# Designing an antibody Fv against a helix-turn-helix regulator

The target was a helix-turn-helix transcriptional regulator from Betaproteobacteria.

Target sequence: METLTAAELLAALGHESRLSIFRLLVEAGPAGVTASAIGEGLGMAPATLSFHLAHLSRVGLIQGRKEGRFIRYATDYAAMDDLLAFLTRNCCQGSGDCLPRTRAADSIAKRRGSLQKTASRPGTPLTSETETP

Starting Fv, numbered sequentially along each chain: VH: DVQLQESGPSLVKPSQTLSLTCSVTGDSIKDNVSSWIRKFPGNRLEYMGFVLSSRIINYNPSLKSRISITRDTSKNQYYLDLNSVTTEDTATYYCANSNKNYWGQGTLVTVSA VL: DIVLTQSPATLSVTPGNSVSLSCRASQSVSDNLHWYQQKSHESPRLLIKYATTLLSGIPSRFSGSGSGTDFTLSINSVETEDFGMYFCQQKTPDSRTFGGGTKLEIK

The predicted pose of the binder on its target:
């Protein structure tokens, strides 16, 4: 991810309403939420919501899909993962040791298909765990 | 036609748990904000909470210690559990689709020894 | 915690006359204020959302105005079907509260 792209994503999230929308959609999961339900959950007027959804969608942080007359929105988890990876790459003089144990990048990498048995870092992609009860 | 229908006991003893079901037809609850509201004697309305997904839940802070709102999308139902009830919980309970503004008919629940 | 104060508590009116109902918030709710009607033995019905937006199917004699802390529901030429309770509600992200209501009754 280029620095300019990361700056655009961060600028989009640097607004209270857009951050609230993004957080709600992150918590809702890949199935997503309709625009009317987002507005009701956040107490946000439809015109204001549409303006912010358009901005988040334009920069690639969320995706809308049509379901009949409604648009359902979900977080682009790959875009979120890439932004978090950009922010944390080569941290601590390249060691990574200064980051807390609970990292957003680790959480996203686990969601993207990491297996429980493959917790290696350099030279091996971290993939999601499957079949874990 | 979207319909919401409350069901459950009309009488509950103090200290017990009040449990209500909202059955929804004509629309899927997974697409909607599923709410509970109650009306006390004397015409005072109180918002109780909503569920949007298993992780997106909002409770009235005054009820937070004793309320649970859950849903079962396969049955198209959502539920209210209110623990440790007192006579002050006597009210008409409504389920509602808050984002599309559909309401159930309401059910009177009396809390009495 | 946002308190909504509705006044008057009871409003008696002869059909054909116009009325205004007040809702005051203890702090700004911007335009996130909504008006409901509830007739006897019925569920609440949303009339106006976001202070001024009339819902589809609601008669045009209803209108809403205000922003911030002071809001008004107006009914021009009250009809016999309009008698009942009227509630305001605010919906901030962390809080949702109703006013105490105004009873509109025949004079």
């Amino acid at each position: 991810m280029e620095t300019l792209t990361a700056a655009e994503l961060l600028a989009a999230l640097g607004h209270e309403s857009r951050l609230s929308i993004f957080r709600l959609l992150v918590e809702a999961g890949p199935a997503g939420v309709t625009a009317s339900a987002i507005g009701e959950g956040l107490g946000m007027a439809p015109a204001t919501l549409s303006f912010h959804l358009a901005h988040l969608s334009r920069v690639g942080l969320i995706q809308g899909r049509k379901e009949g007359r409604f648009i359902r929105y979900a977080t682009d988890y790959a875009a979120m993962d890439d932004l978090l990876a950009f922010l944390t790459r080569n941290c601590c003089q390249g060691s990574g040791d200064c980051l807390p144990r609970t990292r957003a990048a680790d959480s996203i990498a686990k969601r993207r298909g990491s297996l429980q048995k493959t917790a290696s870092r350099p030279g091996t992609p971290l993939t999601s765990e499957t079949e874990t009860p | 036609d979207v319909q919401l229908q409350e069901s459950g006991p009309s009488l509950v003893k103090p200290s017990q748990t009040l449990s209500l079901t909202c059955s929804v037809t004509g629309d899927s609850i997974k697409d909607n904000v599923s709410s509970w509201i109650r009306k006390f004697p004397g015409n005072r309305l109180e918002y109780m909470g909503f569920v949007l997904s298993s992780r997106i839940i909002n409770y009235n802070p005054s009820l937070k210690s004793r309320i649970s709102i859950t849903r079962d999308t396969s049955k198209n139902q959502y539920y209210l559990d209110l623990n440790s009830v007192t006579t002050e919980d006597t009210a008409t309970y409504y389920c509602a689709n808050s984002n599309k503004n559909y309401w159930g008919q309401g059910t009177l629940v009396t809390v009495s020894a | 915690d946002i308190v909504l104060t509705q006044s008057p508590a009871t409003l008696s009116v002869t059909p054909g006359n116009s009325v205004s109902l007040s809702c005051r918030a203890s702090q700004s709710v911007s335009d996130n204020l909504h008006w409901y009607q509830q007739k006897s033995h019925e569920s609440p019905r949303l009339l106006i959302k976001y202070a001024t937006t009339l819902l589809s199917g609601i008669p045009s004699r209803f209108s809403g105005s205000g922003s911030g802390t002071d809001f008004t529901l107006s009914i021009n030429s009250v009809e016999t079907e309009d008698f009942g309770m009227y509630f305001c509600q605010q919906k901030t992200p962390d809080s949702r509260t109703f006013g105490g209501g105004t009873k509109l009754e025949i004079k």

All structures and all changes in binding described here were computed, not measured.

## Trial 1: light-chain Y50→W

Light-chain Y50, in CDR-L2, packed against target M44, A45 and P46 and hydrogen-bonded to the backbone of M44. The Y50→W variant was predicted to show stronger binding than the starting design, and it became the current lead.

Tryptophan gave up the hydrogen bond but covered the same stretch and reached target G43 as well. Light-chain K91 also gained packing against target E40. A broad ring lying along this target loop was probably worth more than the tyrosine hydroxyl.

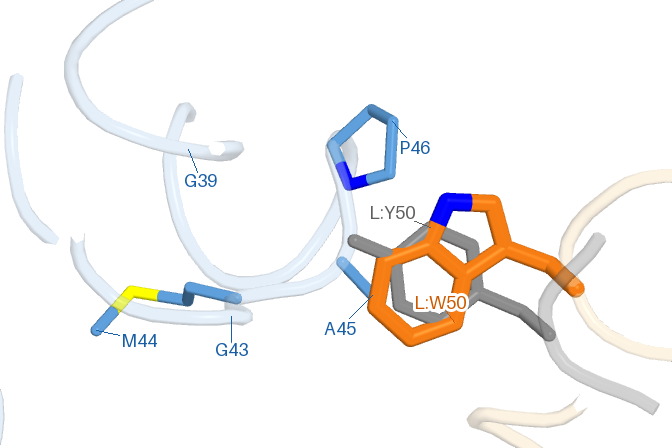
Light-chain Y50→W beside target G43, M44, A45 and P46, with the old side chain in gray, the new one in orange and target residues in blue. Throughout, dashed lines are the polar contacts of just the one model drawn; some don't hold up in repeat predictions, and the text doesn't count them.

## Trial 2: heavy-chain N58→R

Heavy-chain N58, in CDR-H2, had no lasting contact with the target. In the presence of N58→R, predicted binding appeared enhanced, and the mutation joined W50 in the current lead.

Arginine formed a salt bridge with target E27, while heavy-chain D31 picked up packing against target T34. The long, positive side chain likely helped by reaching a helix-borne carboxylate that asparagine could not.

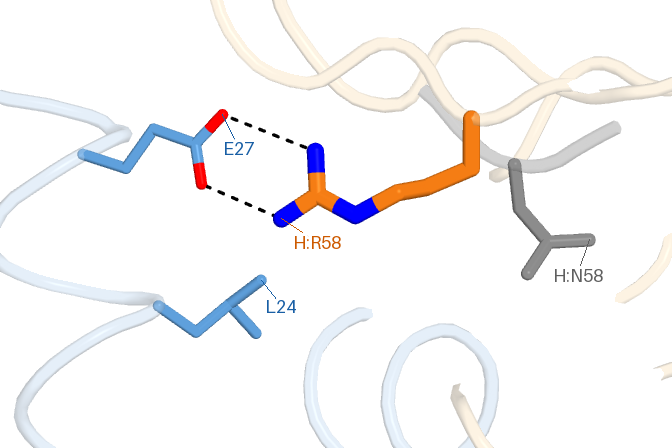
Heavy-chain N58→R with target L24 and E27.

## Trial 3: heavy-chain V33→L

Heavy-chain V33, in CDR-H1, rested against A37 and E40 on a target helix. For the V33→L variant, the computed strength of binding stayed about level, so the current lead kept valine.

Leucine touched E40 but no longer A37. Elsewhere, heavy-chain D31 gained a backbone hydrogen bond to target T34, and heavy-chain N99 packed against target S36. The site seemed to tolerate a slightly larger aliphatic group without rewarding it.

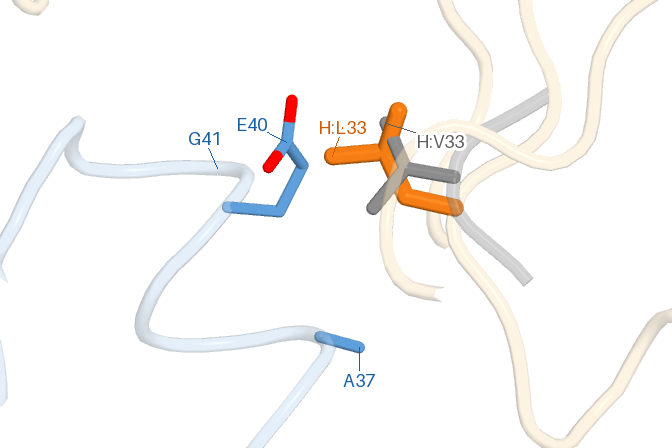
Heavy-chain V33→L with target A37, E40 and G41.

## Trial 4: heavy-chain D31→N + N99→R

Heavy-chain D31, in CDR-H1, packed against target T34 and made a salt bridge with target R72. Heavy-chain N99, in CDR-H3, hydrogen-bonded to target S36 and lay against A37 and E40. All told, the D31→N + N99→R variant was expected to bind no differently from the current lead, and it was set aside.

N31 traded the salt bridge for a hydrogen bond to R72, kept its packing on T34, and added a backbone hydrogen bond to T34 and contact with target F70. R99 left the helix and also met F70, but came close to the like charge of target R69. Gains and losses may have cancelled, though neither mutation was tested alone.

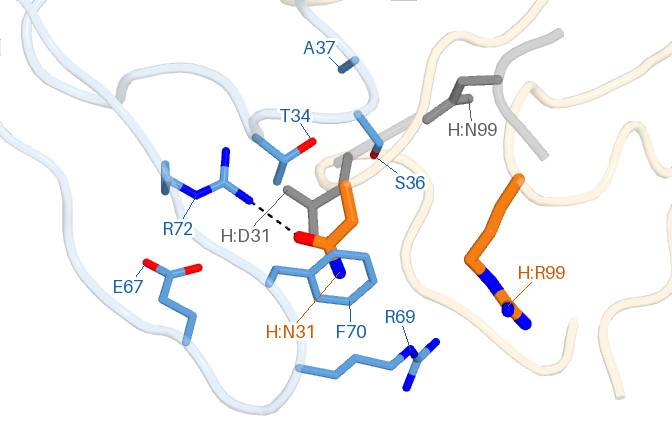
Heavy-chain D31→N + N99→R with target T34, S36, A37, R69, F70 and R72.

## Trial 5: heavy-chain S53→F

Heavy-chain S53, in CDR-H2, only grazed target A28. The S53→F variant was predicted to show far weaker binding than the current lead and was dropped.

The complex could not be modelled with confidence, so there were no new contacts to interpret. One plausible explanation is that a phenyl ring did not fit so near the target helix.

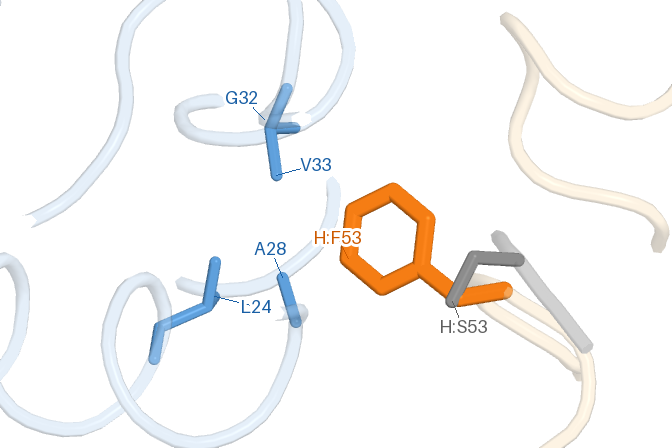
Heavy-chain S53→F with target L24, A28, G32 and V33.

## Trial 6: heavy-chain V33→P

This trial returned to heavy-chain V33 and its packing against target A37 and E40. With V33→P, modelled binding appeared diminished, and valine stayed.

Proline kept both contacts, so the cause was not evident at the site itself. Heavy-chain D31 moved from target T34 to F70, heavy-chain L52 lost target V33, and heavy-chain S98 gained a hydrogen bond to E40. Proline restricts the backbone and lacks an amide hydrogen, which may have disturbed the neighbouring loops.

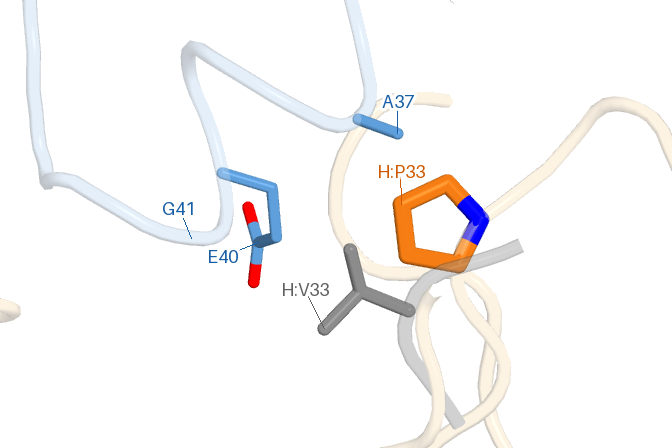
Heavy-chain V33→P with target A37, E40 and G41.

## Trial 7: heavy-chain V33→E

Here glutamate replaced the heavy-chain valine that lay against target A37 and E40. For the V33→E variant, the predicted strength of binding shrank sharply, and the current lead was unchanged.

No reliable binding arrangement emerged. The mutation would have put a carboxylate next to that of target E40, in a spot where leucine had been tolerated, so charge repulsion and the cost of burying a charge were likely causes.

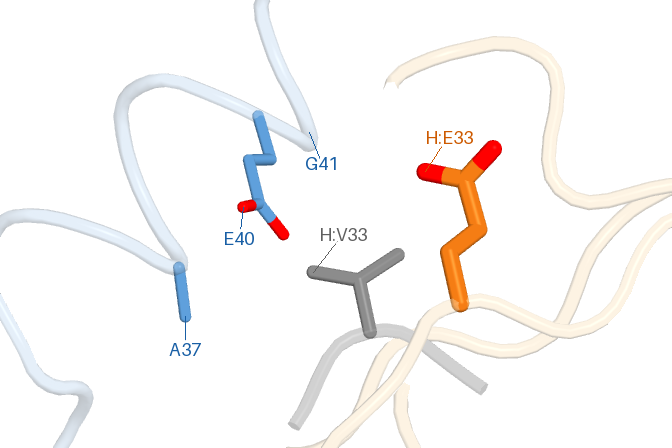
Heavy-chain V33→E with target A37, E40 and G41.

## Trial 8: heavy-chain F50→Q

Heavy-chain F50, in CDR-H2, lay against target G41. Overall, the F50→Q variant was computed to bind the target more weakly and was not kept.

Glutamine only brushed E40 and G41, and the Fv shifted on the target. Heavy-chain L52 moved from target V33 to G41 and heavy-chain R55 reached target A28, while heavy-chain D31 and N99 lost their packing on target T34 and E40, respectively. Glycine leaves the backbone exposed, and a flat ring probably covered it better than a flexible polar chain could.

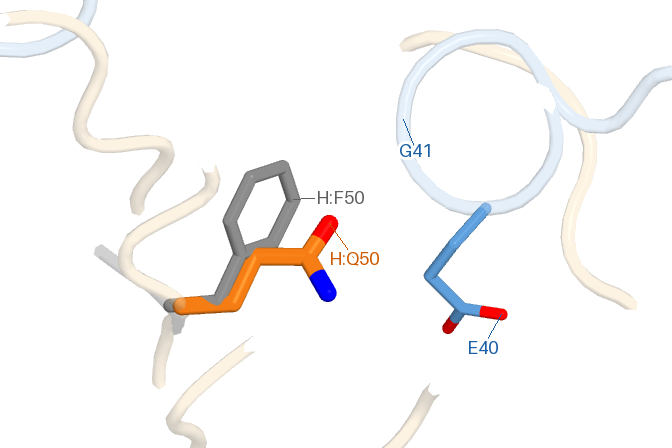
Heavy-chain F50→Q with target E40 and G41, the old binder laid onto the new pose.

## Trial 9: heavy-chain F50→S + S53→A

In the current lead, heavy-chain F50 covered target G41 and heavy-chain S53 lightly touched target A28. The F50→S + S53→A variant was expected to show much weaker binding, and both mutations were discarded.

S50 made no stable contact, A53 just reached target V33, and the Fv again shifted. Heavy-chain L52 left target V33 and A37 for G41. Losing the ring was the likelier cause, given trial 8, but the share due to alanine could not be separated.

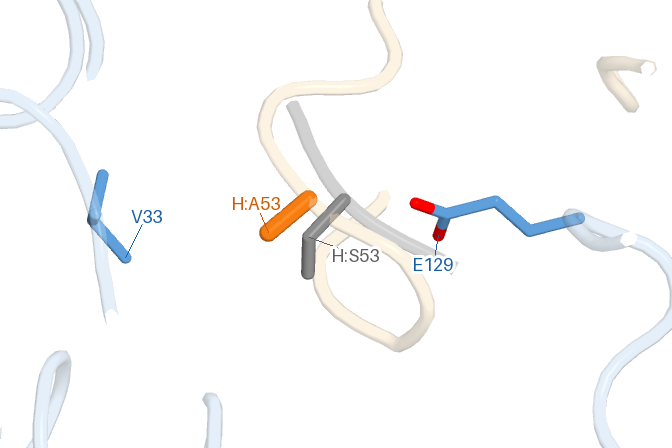
Heavy-chain S53→A with target V33 and E129, the old binder laid onto the new pose.

## Trial 10: heavy-chain S53→G

This mutation removed the side chain of heavy-chain S53, which had skimmed target A28. In the presence of S53→G, predicted binding appeared essentially unaffected, and the current lead retained serine.

Glycine had no persistent target contact. Together with trial 5, this suggested that the serine side chain contributed little, but that the position had limited room for bulk.

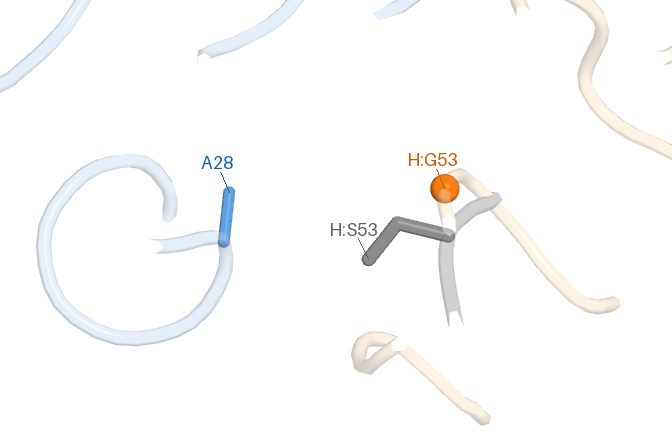
Heavy-chain S53→G with target A28.

## Trial 11: heavy-chain F50→I + R58→K

Heavy-chain F50 packed against target G41, and heavy-chain R58 formed the salt bridge with target E27. For the F50→I + R58→K variant, the modelled strength of binding fell, so neither mutation was carried forward.

Isoleucine touched target E40 instead of G41, and heavy-chain L52 once more moved from target V33 to G41. Lysine, although still positive, did not maintain the salt bridge, perhaps because it is shorter and lacks arginine's forked tip. Either mutation, or both, could have been responsible.

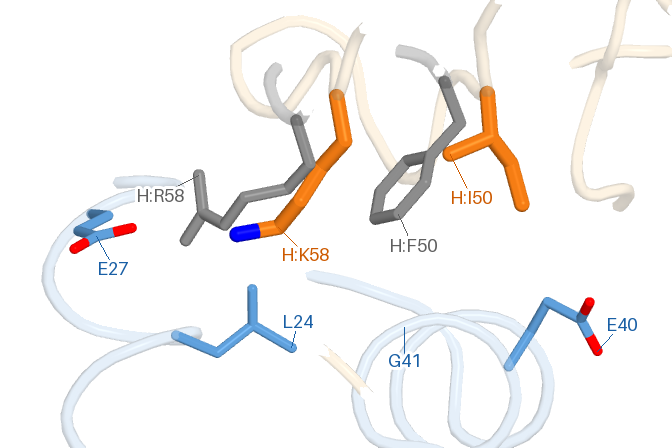
Heavy-chain F50→I + R58→K with target L24, E27, E40 and G41.

## Trial 12: heavy-chain V33→Y + light-chain R96→T

Heavy-chain V33 sat against target A37 and E40. Light-chain R96, in CDR-L3, made a salt bridge with E40 and hydrogen-bonded to the backbone of E40 and G41. Taken together, the two mutations were predicted to make the Fv bind far more weakly, and the current lead stood.

Tyrosine packed against E40 and G41, whereas threonine was out of steady contact. Heavy-chain S98 lost its packing on E40, and heavy-chain N99 its hydrogen bond to target S36. Removing arginine's polar network was probably costly, but crowding by tyrosine could also have contributed.

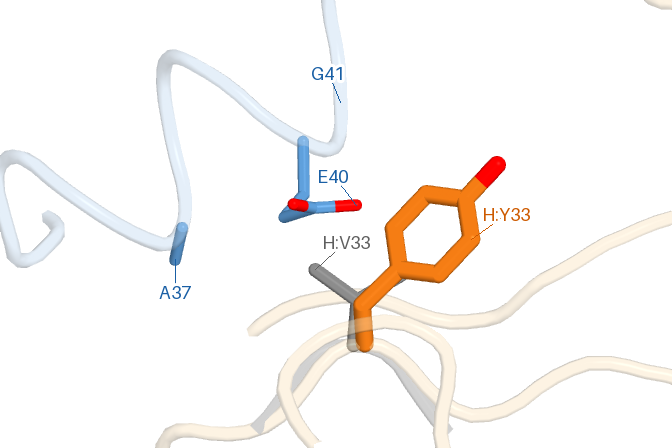
Heavy-chain V33→Y with target A37, E40 and G41.

## Trial 13: light-chain W50→L

Light-chain W50 spanned target G43, M44, A45 and P46. The W50→L variant was computed to show weaker binding than the current lead, so tryptophan remained.

Leucine reached only A45 and P46, and the Fv settled into a different position. As in trial 1, broad coverage of the loop seemed to matter, and a smaller hydrophobic group did not supply it.

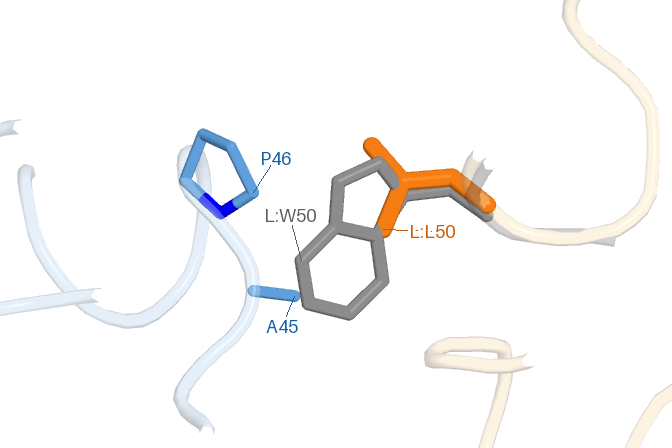
Light-chain W50→L with target A45 and P46, the old binder laid onto the new pose.

## Trial 14: heavy-chain S54→P + I56→V

In CDR-H2, heavy-chain S54 had no regular target contact, while heavy-chain I56 packed against target L24, E27 and A28. With S54→P + I56→V, predicted binding appeared enhanced, and this variant became the current lead.

Valine kept the same partners, and proline also stayed off the target. Heavy-chain D31 gained a backbone hydrogen bond to target T34 and packing on F70, heavy-chain N99 packed against target S36, and heavy-chain L52 lost target A37. Contacts at the mutated sites did not explain the gain. Proline may have stiffened the loop, or valine may have fitted more closely, but neither was tested alone.

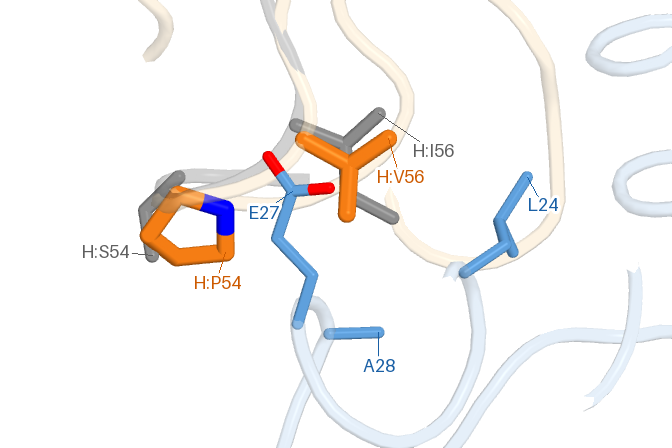
Heavy-chain S54→P + I56→V with target L24, E27 and A28.

## The resulting design

The best design overall came from trial 14 and carried light-chain Y50→W with heavy-chain S54→P + I56→V + N58→R. It was predicted to bind far more strongly than the starting Fv, and its interface was modelled with confidence.

Final sequence: VH: DVQLQESGPSLVKPSQTLSLTCSVTGDSIKDNVSSWIRKFPGNRLEYMGFVLSPRVIRYNPSLKSRISITRDTSKNQYYLDLNSVTTEDTATYYCANSNKNYWGQGTLVTVSA VL: DIVLTQSPATLSVTPGNSVSLSCRASQSVSDNLHWYQQKSHESPRLLIKWATTLLSGIPSRFSGSGSGTDFTLSINSVETEDFGMYFCQQKTPDSRTFGGGTKLEIK

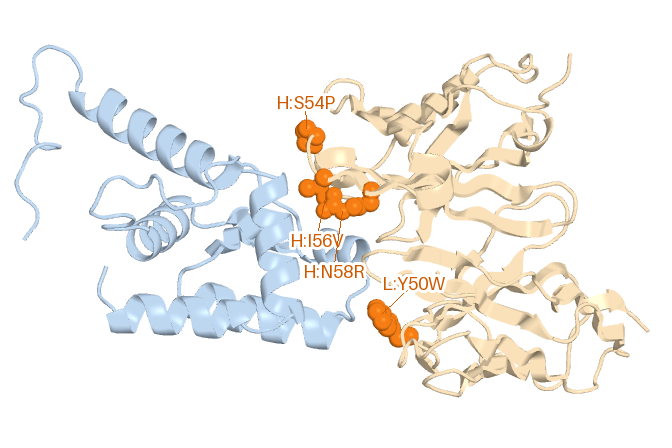
The whole final complex, with the target in pale blue, the binder in pale orange and side chains that differ from the start as orange spheres.

## What this target wants from a binder

The predictions favored an interface centred on target E40 and G41. Light-chain K91 and R96 supplied positive charge to E40, and the heavy chain did best with phenylalanine at 50 over G41 and an aliphatic valine or leucine at 33.

On one flank, they favored a broad aromatic side chain, light-chain W50, along target G43 to P46. On the other, they favored heavy-chain R58 paired with target E27, and a compact hydrophobic residue at heavy-chain 56 against L24 and A28, with valine accompanied by proline at 54. Heavy-chain D31 and N99 provided polar contacts to target R72 and S36, although their joint replacement was tolerated.

The predictions argued against glutamate or proline at heavy-chain 33, bulk at heavy-chain 53, and replacing the aromatic ring at position 50 of either chain with a smaller group. They also suggested caution in replacing heavy-chain R58 or light-chain R96, though the variants that replaced these arginines each carried another mutation.